Substitutions in an antibody Fv against an ASCH domain-containing protein

Target, an ASCH domain-containing protein from the Parcubacteria group: MKTLKFAHQFVPLIVSGEKTSTWRLFDDKNLKEGDELLLVDKETDENFAKAEIVSMKEKKLAEIEGADYEGHEMYKNKEKMYEALRGYYGKEAGPDTTVKIIKFRLFSK

Starting Fv, with heavy (H:) and light (L:) chains each numbered sequentially: VH: EVQLVESGGGLIQPGGSLRLSCAASGLTVDEKGISWVRQAPGKGLEWVSVIATGDRIYYADSVKGRFTISRDNSKNTLYLQMNSLRAEDTAVYYCARFAKGSSSWGQGTLVTVSS VL: DIQMTQSPSSLSASVGDRVTITCQASQDIKNSLNWYQQKPGKAPKLLIYDADSLQTGVPSRFSGSGSGTDFTFTISSLQPEDIATYYCQQFYSIPVTFGQGTRLEIK

Here is the predicted structure of the unmutated complex.
């Protein structure tokens, strides 16, 4: 079972079903469709849910478009998107960076 | 379009029980967390309970042990079973979905707890 | 639980005035703060989400700012239809909590 960490502010959104997608840069876990996930609150280290990856696709960040936001937080524009992702991944995140767009479904508790 | 419709409110004596219903359309109740939020007459909003995805259930401390949230997926409806009612439970009860960039609220149903 | 404190509790202003309402969280909630408008007898309506993002269909005279613990809601030029009670709400942690509300009236 692979572990994914989320910023605390996303935990209520994931649990409520409002966030069903996560974008991952520089994937060192080789995330694939069908993988089982343990979801962890990055700030408390609490395991808050288990999930399954139901789909995965890859794009450059510059190529993100409307359909790619399904179940994911919106950004005001591309510059705000890069700013947010640099906060998670560092200054190397930019328009030419590949992102895995992962959709997941929570298992029942 | 999401619609949430509450029902089951009424007048009840202290210590009594009442079950509220929230019928949903435009969303599936087992896929989205739906909360109960109450508002005492002339007062502010108070979150009461949520049943979230995968039957993850949370309660406000003020109702824990007395109220039970549940859902019936076949009717696309959620319920709030309220036991051991007190005068301070008097409120309009809303069901609500909190989404980023949107929220949906029912019209509310009035519960009055009075002797 | 995260306590949300609004100021003022009530406010009177004239049409055309700039109106400011503040909200303080008992801990850092980043930008996970929403603002709602509630008119008498109606359910609350979302105006601002994520502290400063305007909900679709909401007039541009409404705005929000702040992060961390201190947040501000502004009506740049008050209109008669803006008579309502306004609530802040955090969605940083469960349980979700609301400010006590600010009742806005026209002089």
């Amino acid at each position: 079972m692979k572990t994914l960490k989320f910023a605390h502010q996303f935990v209520p959104l994931i649990v409520s079903g409002e966030k069903t997608s996560t974008w991952r840069l520089f994937d060192d876990k080789n995330l694939k469709e069908g993988d089982e996930l343990l979801l962890v609150d990055k700030e408390t280290d609490e395991n808050f849910a288990k999930a399954e990856i139901v789909s995965m696709k890859e794009k450059k960040l510059a190529e993100i478009e409307g359909a790619d936001y399904e179940g994911h937080e919106m950004y005001k524009n591309k510059e705000k998107m890069y700013e947010a992702l640099r906060g998670y991944y560092g200054k190397e995140a930019g328009p030419d960076t590949t992102v895995k767009i992962i959709k997941f479904r929570l298992f029942s508790k | 379009e999401v619609q949430l419709v509450e029902s089951g409110g009424g007048l009840i004596q202290p210590g009594g029980s009442l079950r509220l219903s929230c019928a949903a359309s435009g969303l599936t109740v087992d896929e989205k967390g739906i909360s109960w939020v109450r508002q005492a007459p002339g007062k502010g909003l108070e979150w009461v309970s949520v049943i979230a995805t995968g039957d993850r259930i949370y309660y406000a401390d003020s109702v824990k042990g007395r109220f039970t949230i549940s859902r019936d997926n076949s009717k696309n409806t959620l319920y709030l079973q309220m036991n051991s009612l007190r005068a301070e439970d008097t409120a309009v009860y809303y069901c609500a979905r909190f989404a980023k960039g949107s929220s949906s609220w029912g019209q509310g149903t009035l519960v009055t707890v009075s002797s | 639980d995260i306590q949300m404190t609004q100021s003022p509790s009530s406010l009177s202003a004239s049409v055309g005035d700039r109106v400011t309402i503040t909200c303080q969280a008992s801990q850092d909630i980043k930008n996970s703060l929403n603002w709602y408008q509630q008119k008498p007898g109606k359910a609350p309506k979302l105006l601002i989400y994520d502290a400063d993002s305007l909900q679709t269909g909401v007039p541009s005279r409404f705005s929000g700012s702040g992060s961390g613990t201190d947040f501000t809601f502004t009506i740049s030029s008050l209109q008669p239809e803006d008579i309502a009670t306004y609530y802040c709400q955090q969605f940083y942690s469960i349980p979700v909590t609301f400010g006590q509300g600010t009742r806005l009236e026209i002089k």

All structures and outcomes here come from computed predictions, not from measurements of affinity.

Trial 1 is H:Thr53→Leu in CDR-H2, where the threonine hydrogen-bonds to the backbone of target Val15. The substitution is predicted to improve binding, and this design becomes the parent, the base for further changes. Leucine keeps the backbone-to-backbone bond and packs against target Val15, Ser16, Gly17 and Leu106. The added nonpolar contact probably outweighs the lost side-chain hydrogen bond.

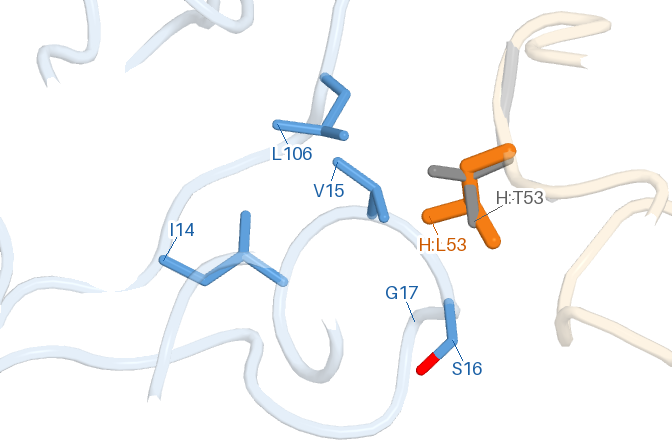
H:Thr53→Leu beside target Val15, Ser16, Gly17 and Leu106, with the old side chain gray, the new one orange and target residues blue. The close-ups each come from a single predicted structure, whose polar contacts are dashed; the description keeps to bonds found in a majority of the models.

Trial 2 is H:Arg56→Thr + L:Phe91→Trp. The CDR-H2 arginine lies against target Val15 and Lys109 and hydrogen-bonds to the Phe107 backbone, while the CDR-L3 phenylalanine grazes target Gln9, Pro12 and Leu13. Computed binding goes down sharply, so the parent stays. The complex cannot be modelled reliably, and either the loss of arginine's reach or tryptophan's bulk could be responsible.

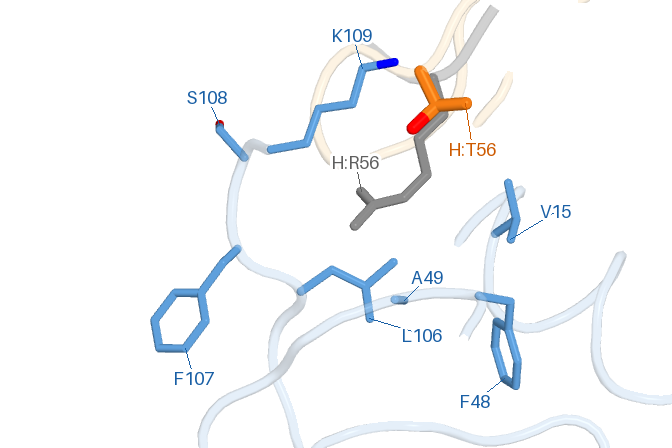
H:Arg56→Thr near target Val15, Phe107 and Lys109.

Trial 3 is H:Gly54→Leu + H:Lys100→Leu. The CDR-H2 glycine shares a backbone hydrogen bond with target Lys109, and the CDR-H3 lysine touches target Leu13. The pair is predicted to boost binding and is carried forward. H:Leu54 trades that bond for packing along target Leu106 through Lys109, while H:Leu100 reaches target Leu13, Glu18, Gly71, His72 and Glu73. H:Arg56 moves its hydrogen bond to the backbone of target Phe48, and L:Tyr92 loses a backbone bond to target His8. Broader packing likely explains the gain, though neither leucine can be credited alone.

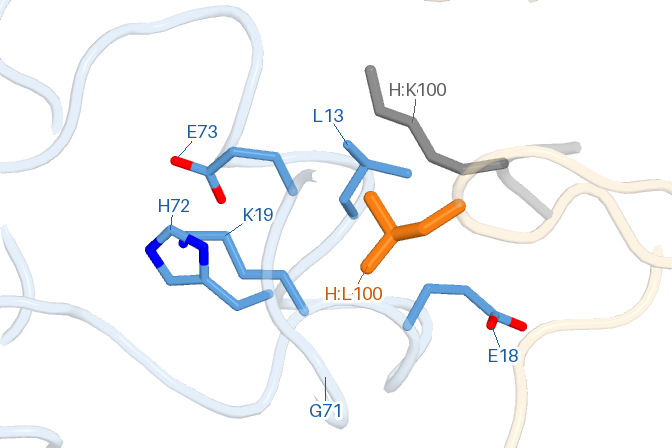
H:Lys100→Leu among target Leu13, Glu18, Gly71, His72 and Glu73.

Trial 4, H:Gly33→Leu, replaces a CDR-H1 residue whose backbone bonds to that of target Ser16. It is predicted to impair binding severely and is dropped. Leucine keeps the bond and rests against Ser16, but H:Arg56 and H:Arg97 lose packing contacts. A bulky side chain here may nudge the surrounding loops out of place.

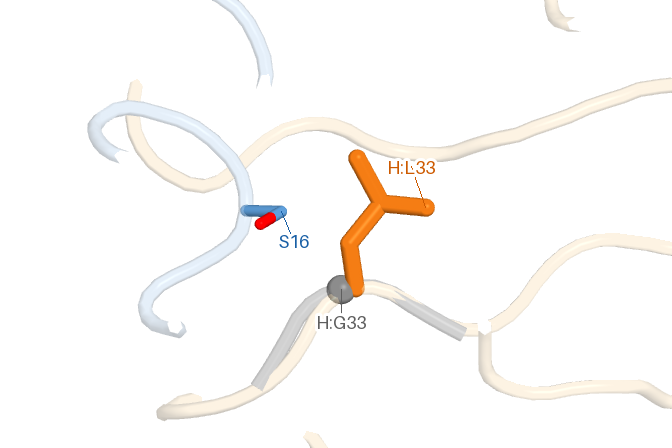
H:Gly33→Leu beside target Ser16.

Trial 5 is L:Tyr92→Glu. This CDR-L3 tyrosine lies against His8 and Gln9 in a target helix and hydrogen-bonds to target Glu43. Computed binding goes down steeply, and tyrosine stays. No dependable pose emerges, but glutamate plausibly gives up packing surface while bringing a negative charge close to that of Glu43.

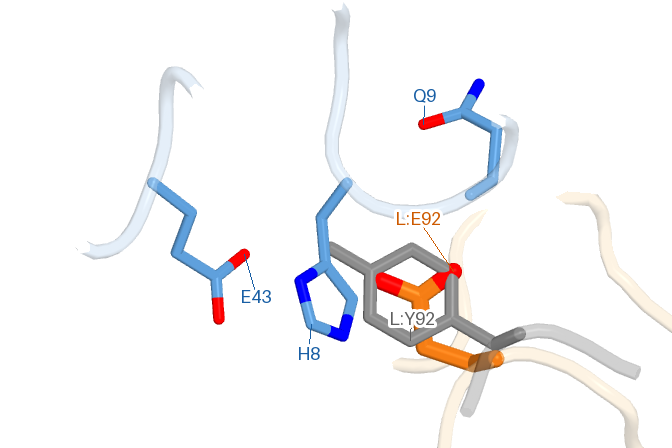
L:Tyr92→Glu, overlaid on the parent's pose, with target His8, Gln9 and Glu43.

Trial 6 is H:Leu53→Val + L:Tyr92→Leu. The parent's leucine covers target Val15 through Gly17 and Leu106, and its tyrosine meets target His8, Gln9 and Glu43. The pair is predicted to diminish binding greatly and is discarded. Valine no longer reaches Ser16 or Gly17, and L:Leu92 keeps the helix packing without the Glu43 bond. L:Ser93 and L:Ile94 also lose their contacts. Looser packing at either site could account for the decline.

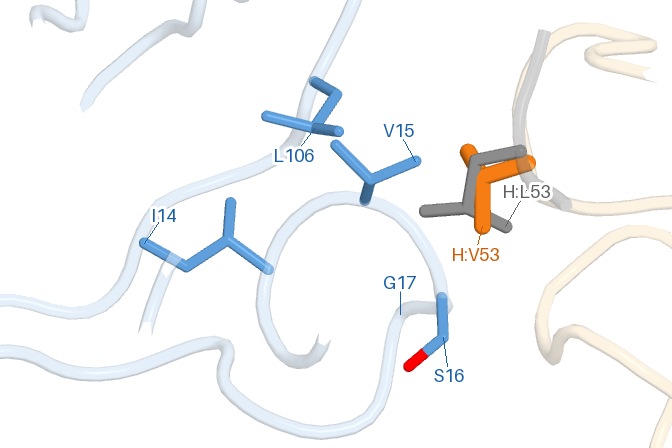
H:Leu53→Val with target Val15, Ser16, Gly17 and Leu106.

Trial 7 is H:Gly33→Glu + L:Ser93→Gln. The glycine bonds to the backbone of target Ser16, and the CDR-L3 serine to target His8. Computed binding goes far down, leaving the parent in place. The binding geometry is uncertain. Crowding at H:33 would agree with trial 4, but the glutamine may contribute too.

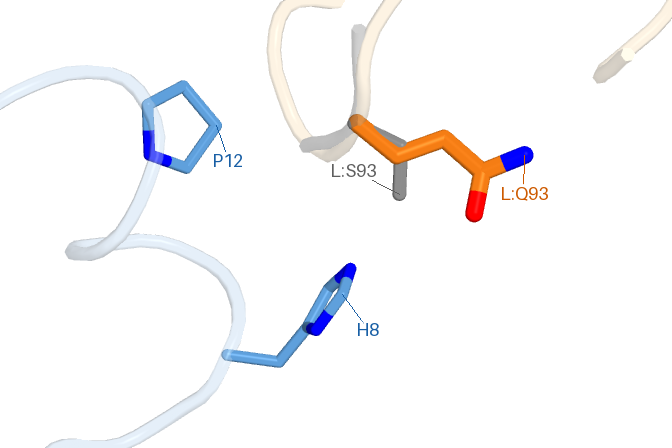
L:Ser93→Gln, overlaid on the parent's pose, with target His8 and Pro12.

Trial 8 is H:Leu54→Tyr + H:Leu100→Arg. The first leucine lines target Leu106 through Lys109, and the second spans target Leu13, Glu18 and Gly71 through Glu73. The combination is predicted to impair binding heavily and is not kept. Tyrosine leaves Leu106 and picks up target Phe48, Ala49 and Lys50, while arginine retains only Leu13. New polar contacts, including a salt bridge from H:Arg56 to target Glu46, apparently cannot offset the lost packing.

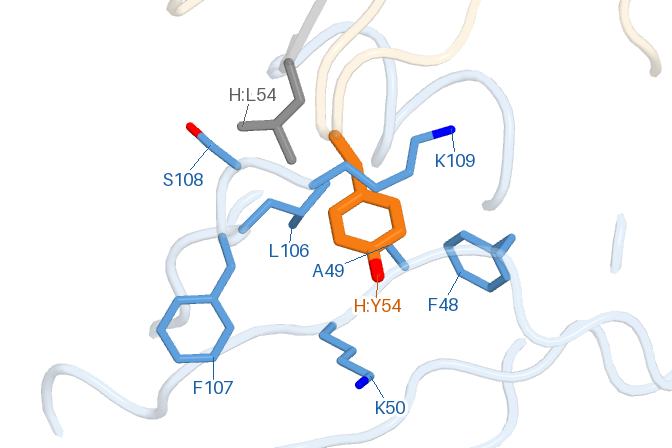
H:Leu54→Tyr with target Phe48 through Lys50 and Leu106 through Lys109.

Trial 9 is H:Lys32→Thr + L:Ser32→Asn. The CDR-H1 lysine hydrogen-bonds to the backbone of target Gly17, and the CDR-L1 serine only brushes target Gln9. With both replaced, computed binding goes down sharply, and the parent stands. The model gives no trustworthy placement. Threonine may be too short to reach Gly17, although its effect cannot be separated from asparagine's.

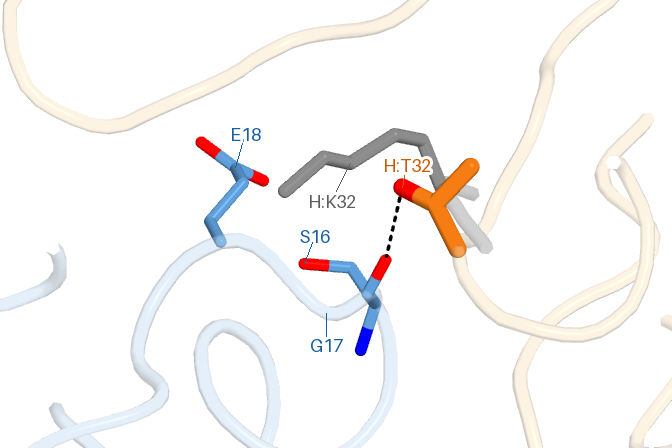
H:Lys32→Thr near target Ser16, Gly17 and Glu18.

Trial 10 is H:Arg97→Lys in CDR-H3, where arginine both packs against target Glu18 and forms a salt bridge with it. The substitution is predicted to diminish binding greatly, so arginine remains. Lysine preserves the salt bridge but not the packing, and H:Arg56 and H:Leu100 also lose contacts. Arginine's length and flat guanidinium group seem to matter beyond its charge.

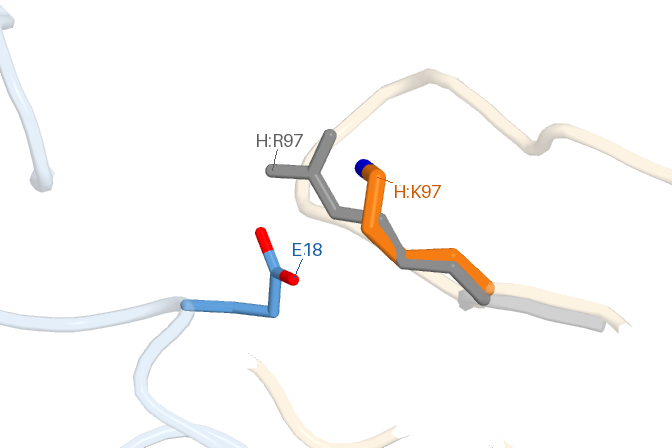
H:Arg97→Lys beside target Glu18.

Trial 11 is H:Leu100→Asn + L:Ile94→Trp. The leucine touches target Leu13, Glu18 and Gly71 through Glu73, and the CDR-L3 isoleucine sits on target Pro12. Computed binding is about unchanged, and the parent is retained. Asparagine contacts only Glu73, while tryptophan stays on Pro12. The larger ring, or new packing by H:Ala99 and L:Phe91, may compensate for the missing leucine.

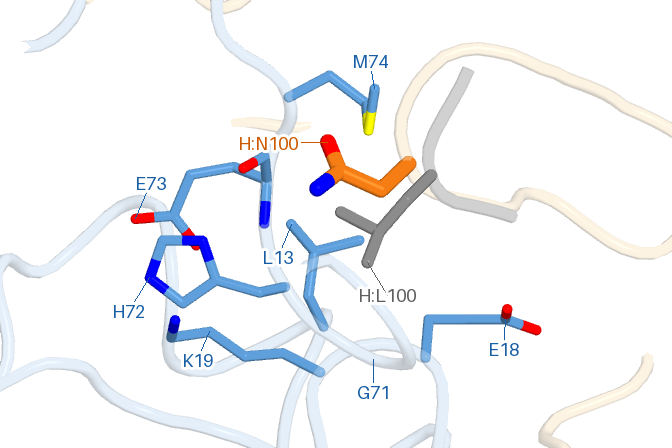
H:Leu100→Asn with target Leu13, Glu18 and Gly71 through Met74.

Trial 12 is L:Phe91→Leu + L:Pro95→Arg, both in CDR-L3. The phenylalanine skims target Gln9, Pro12 and Leu13, and the proline has no persistent target contact. The pair is predicted to improve binding and joins the parent. Leucine just grazes Pro12, arginine makes no lasting contact, and L:Ser93 loses its bond to target His8. These contacts do not explain the gain.

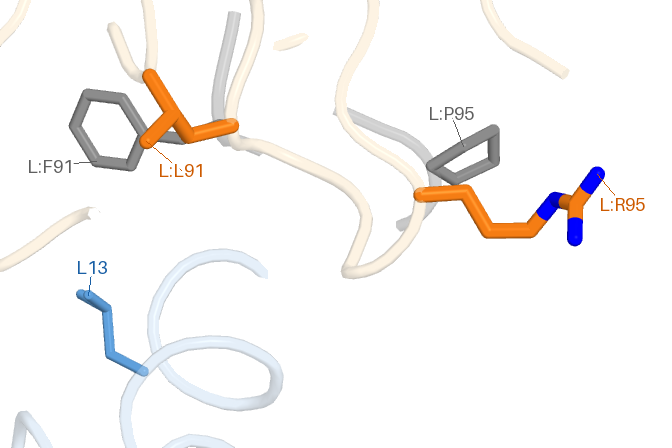
L:Phe91→Leu + L:Pro95→Arg with target Leu13.

Trial 13, L:Tyr92→Met, replaces the ring that rests on target His8 and Gln9 and the hydroxyl that bonds to target Glu43. Computed binding holds roughly level, and the parent stays. Methionine keeps the packing without the hydrogen bond, suggesting that the bond is dispensable in this parent.

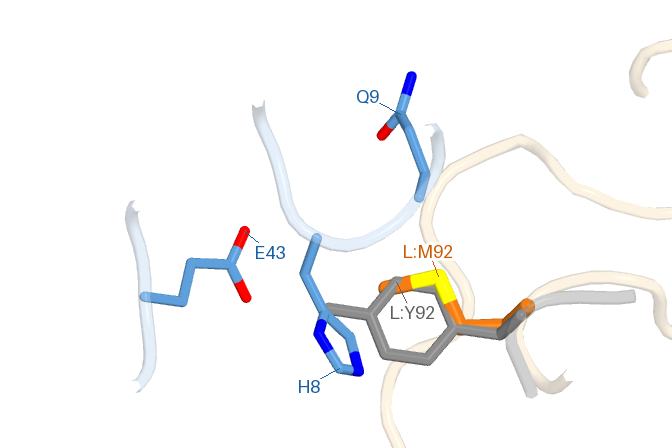
L:Tyr92→Met with target His8, Gln9 and Glu43.

Trial 14 is H:Gly33→Leu + H:Phe98→Leu. The glycine pairs with the backbone of target Ser16, and the CDR-H3 phenylalanine lightly touches target Leu13 and Glu18. The change is predicted to impair binding severely and is dropped. Its contacts cannot be assigned reliably, but H:Leu33 was unfavorable alone and is the likelier cause.

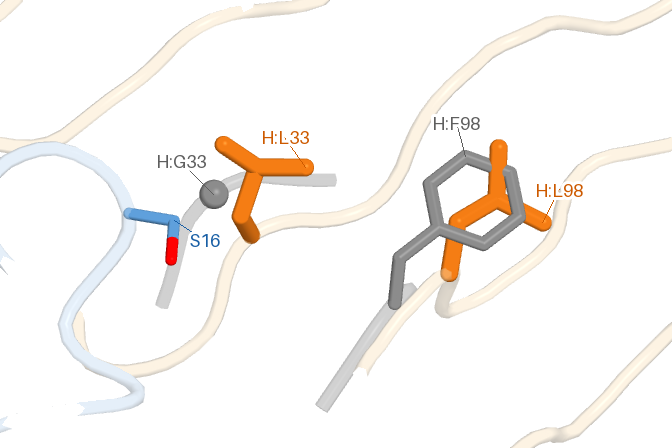
H:Gly33→Leu + H:Phe98→Leu with target Ser16.

Trial 15, L:Tyr92→Phe, alters the residue contacting target His8, Gln9 and Glu43 by removing its hydroxyl. Predicted binding stays about the same, and tyrosine is kept. Phenylalanine still lies against His8 and Gln9, and a salt bridge appears between L:Asp52 and target Lys76. As with methionine, packing seems to matter more than the Glu43 bond.

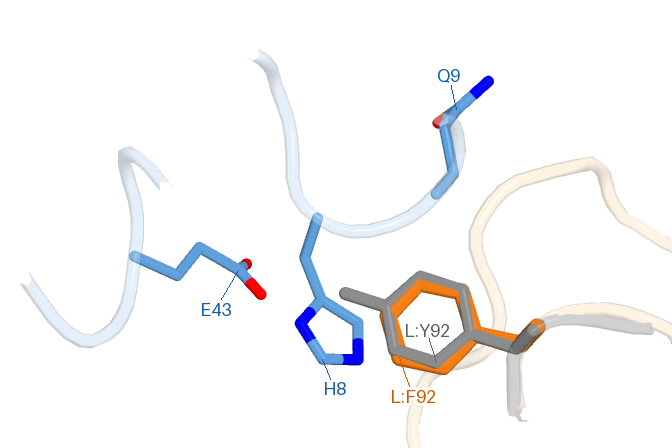
L:Tyr92→Phe with target His8, Gln9 and Glu43.

The best design overall comes from trial 12 and carries H:Thr53→Leu + H:Gly54→Leu + H:Lys100→Leu + L:Phe91→Leu + L:Pro95→Arg. Together these are predicted to boost binding greatly over the start, with a confidently modelled interface.

Final sequence: VH: EVQLVESGGGLIQPGGSLRLSCAASGLTVDEKGISWVRQAPGKGLEWVSVIALLDRIYYADSVKGRFTISRDNSKNTLYLQMNSLRAEDTAVYYCARFALGSSSWGQGTLVTVSS VL: DIQMTQSPSSLSASVGDRVTITCQASQDIKNSLNWYQQKPGKAPKLLIYDADSLQTGVPSRFSGSGSGTDFTFTISSLQPEDIATYYCQQLYSIRVTFGQGTRLEIK

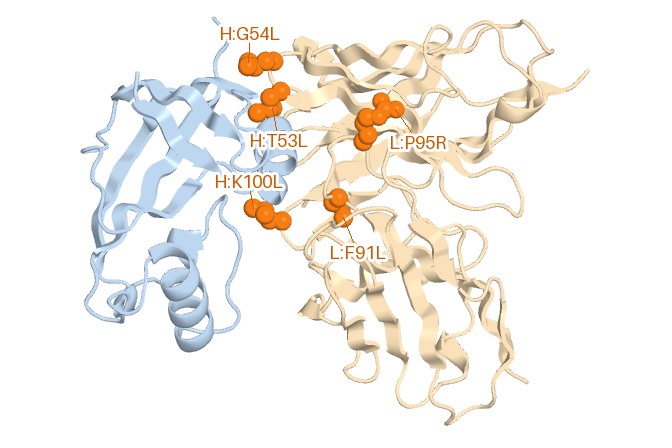
The whole final complex, with the target pale blue, the binder pale orange and side chains that differ from the start as orange spheres.

Against this target, the predictions favor nonpolar packing around a set of polar anchors at target Val15 through Glu18. The anchors are the backbone bonds from H:Leu53 and H:Gly33, the hydrogen bond from H:Lys32 and the salt bridge from H:Arg97. Leucine at H:53 has the most direct support, while the leucines at H:54 and H:100 are favored as a pair, covering target Phe107 and Ser108 and the patch around Leu13 and His72. H:Arg56 supplies a long side chain that reaches target Val15 and the Phe48 backbone.

On the light chain, the predictions favor a large uncharged residue at L:92 (tyrosine, phenylalanine or methionine) against target His8 and Gln9, and a hydrophobic one at L:94 over target Pro12. L:Leu91 and L:Arg95 are favored together, for unclear reasons. The clearest things to avoid are bulk at H:33, lysine at H:97 and glutamate at L:92. Shortening H:Lys32, H:Leu53 or H:Arg56, or introducing H:Tyr54 with H:Arg100, also looks unfavorable, though that evidence comes only from paired substitutions.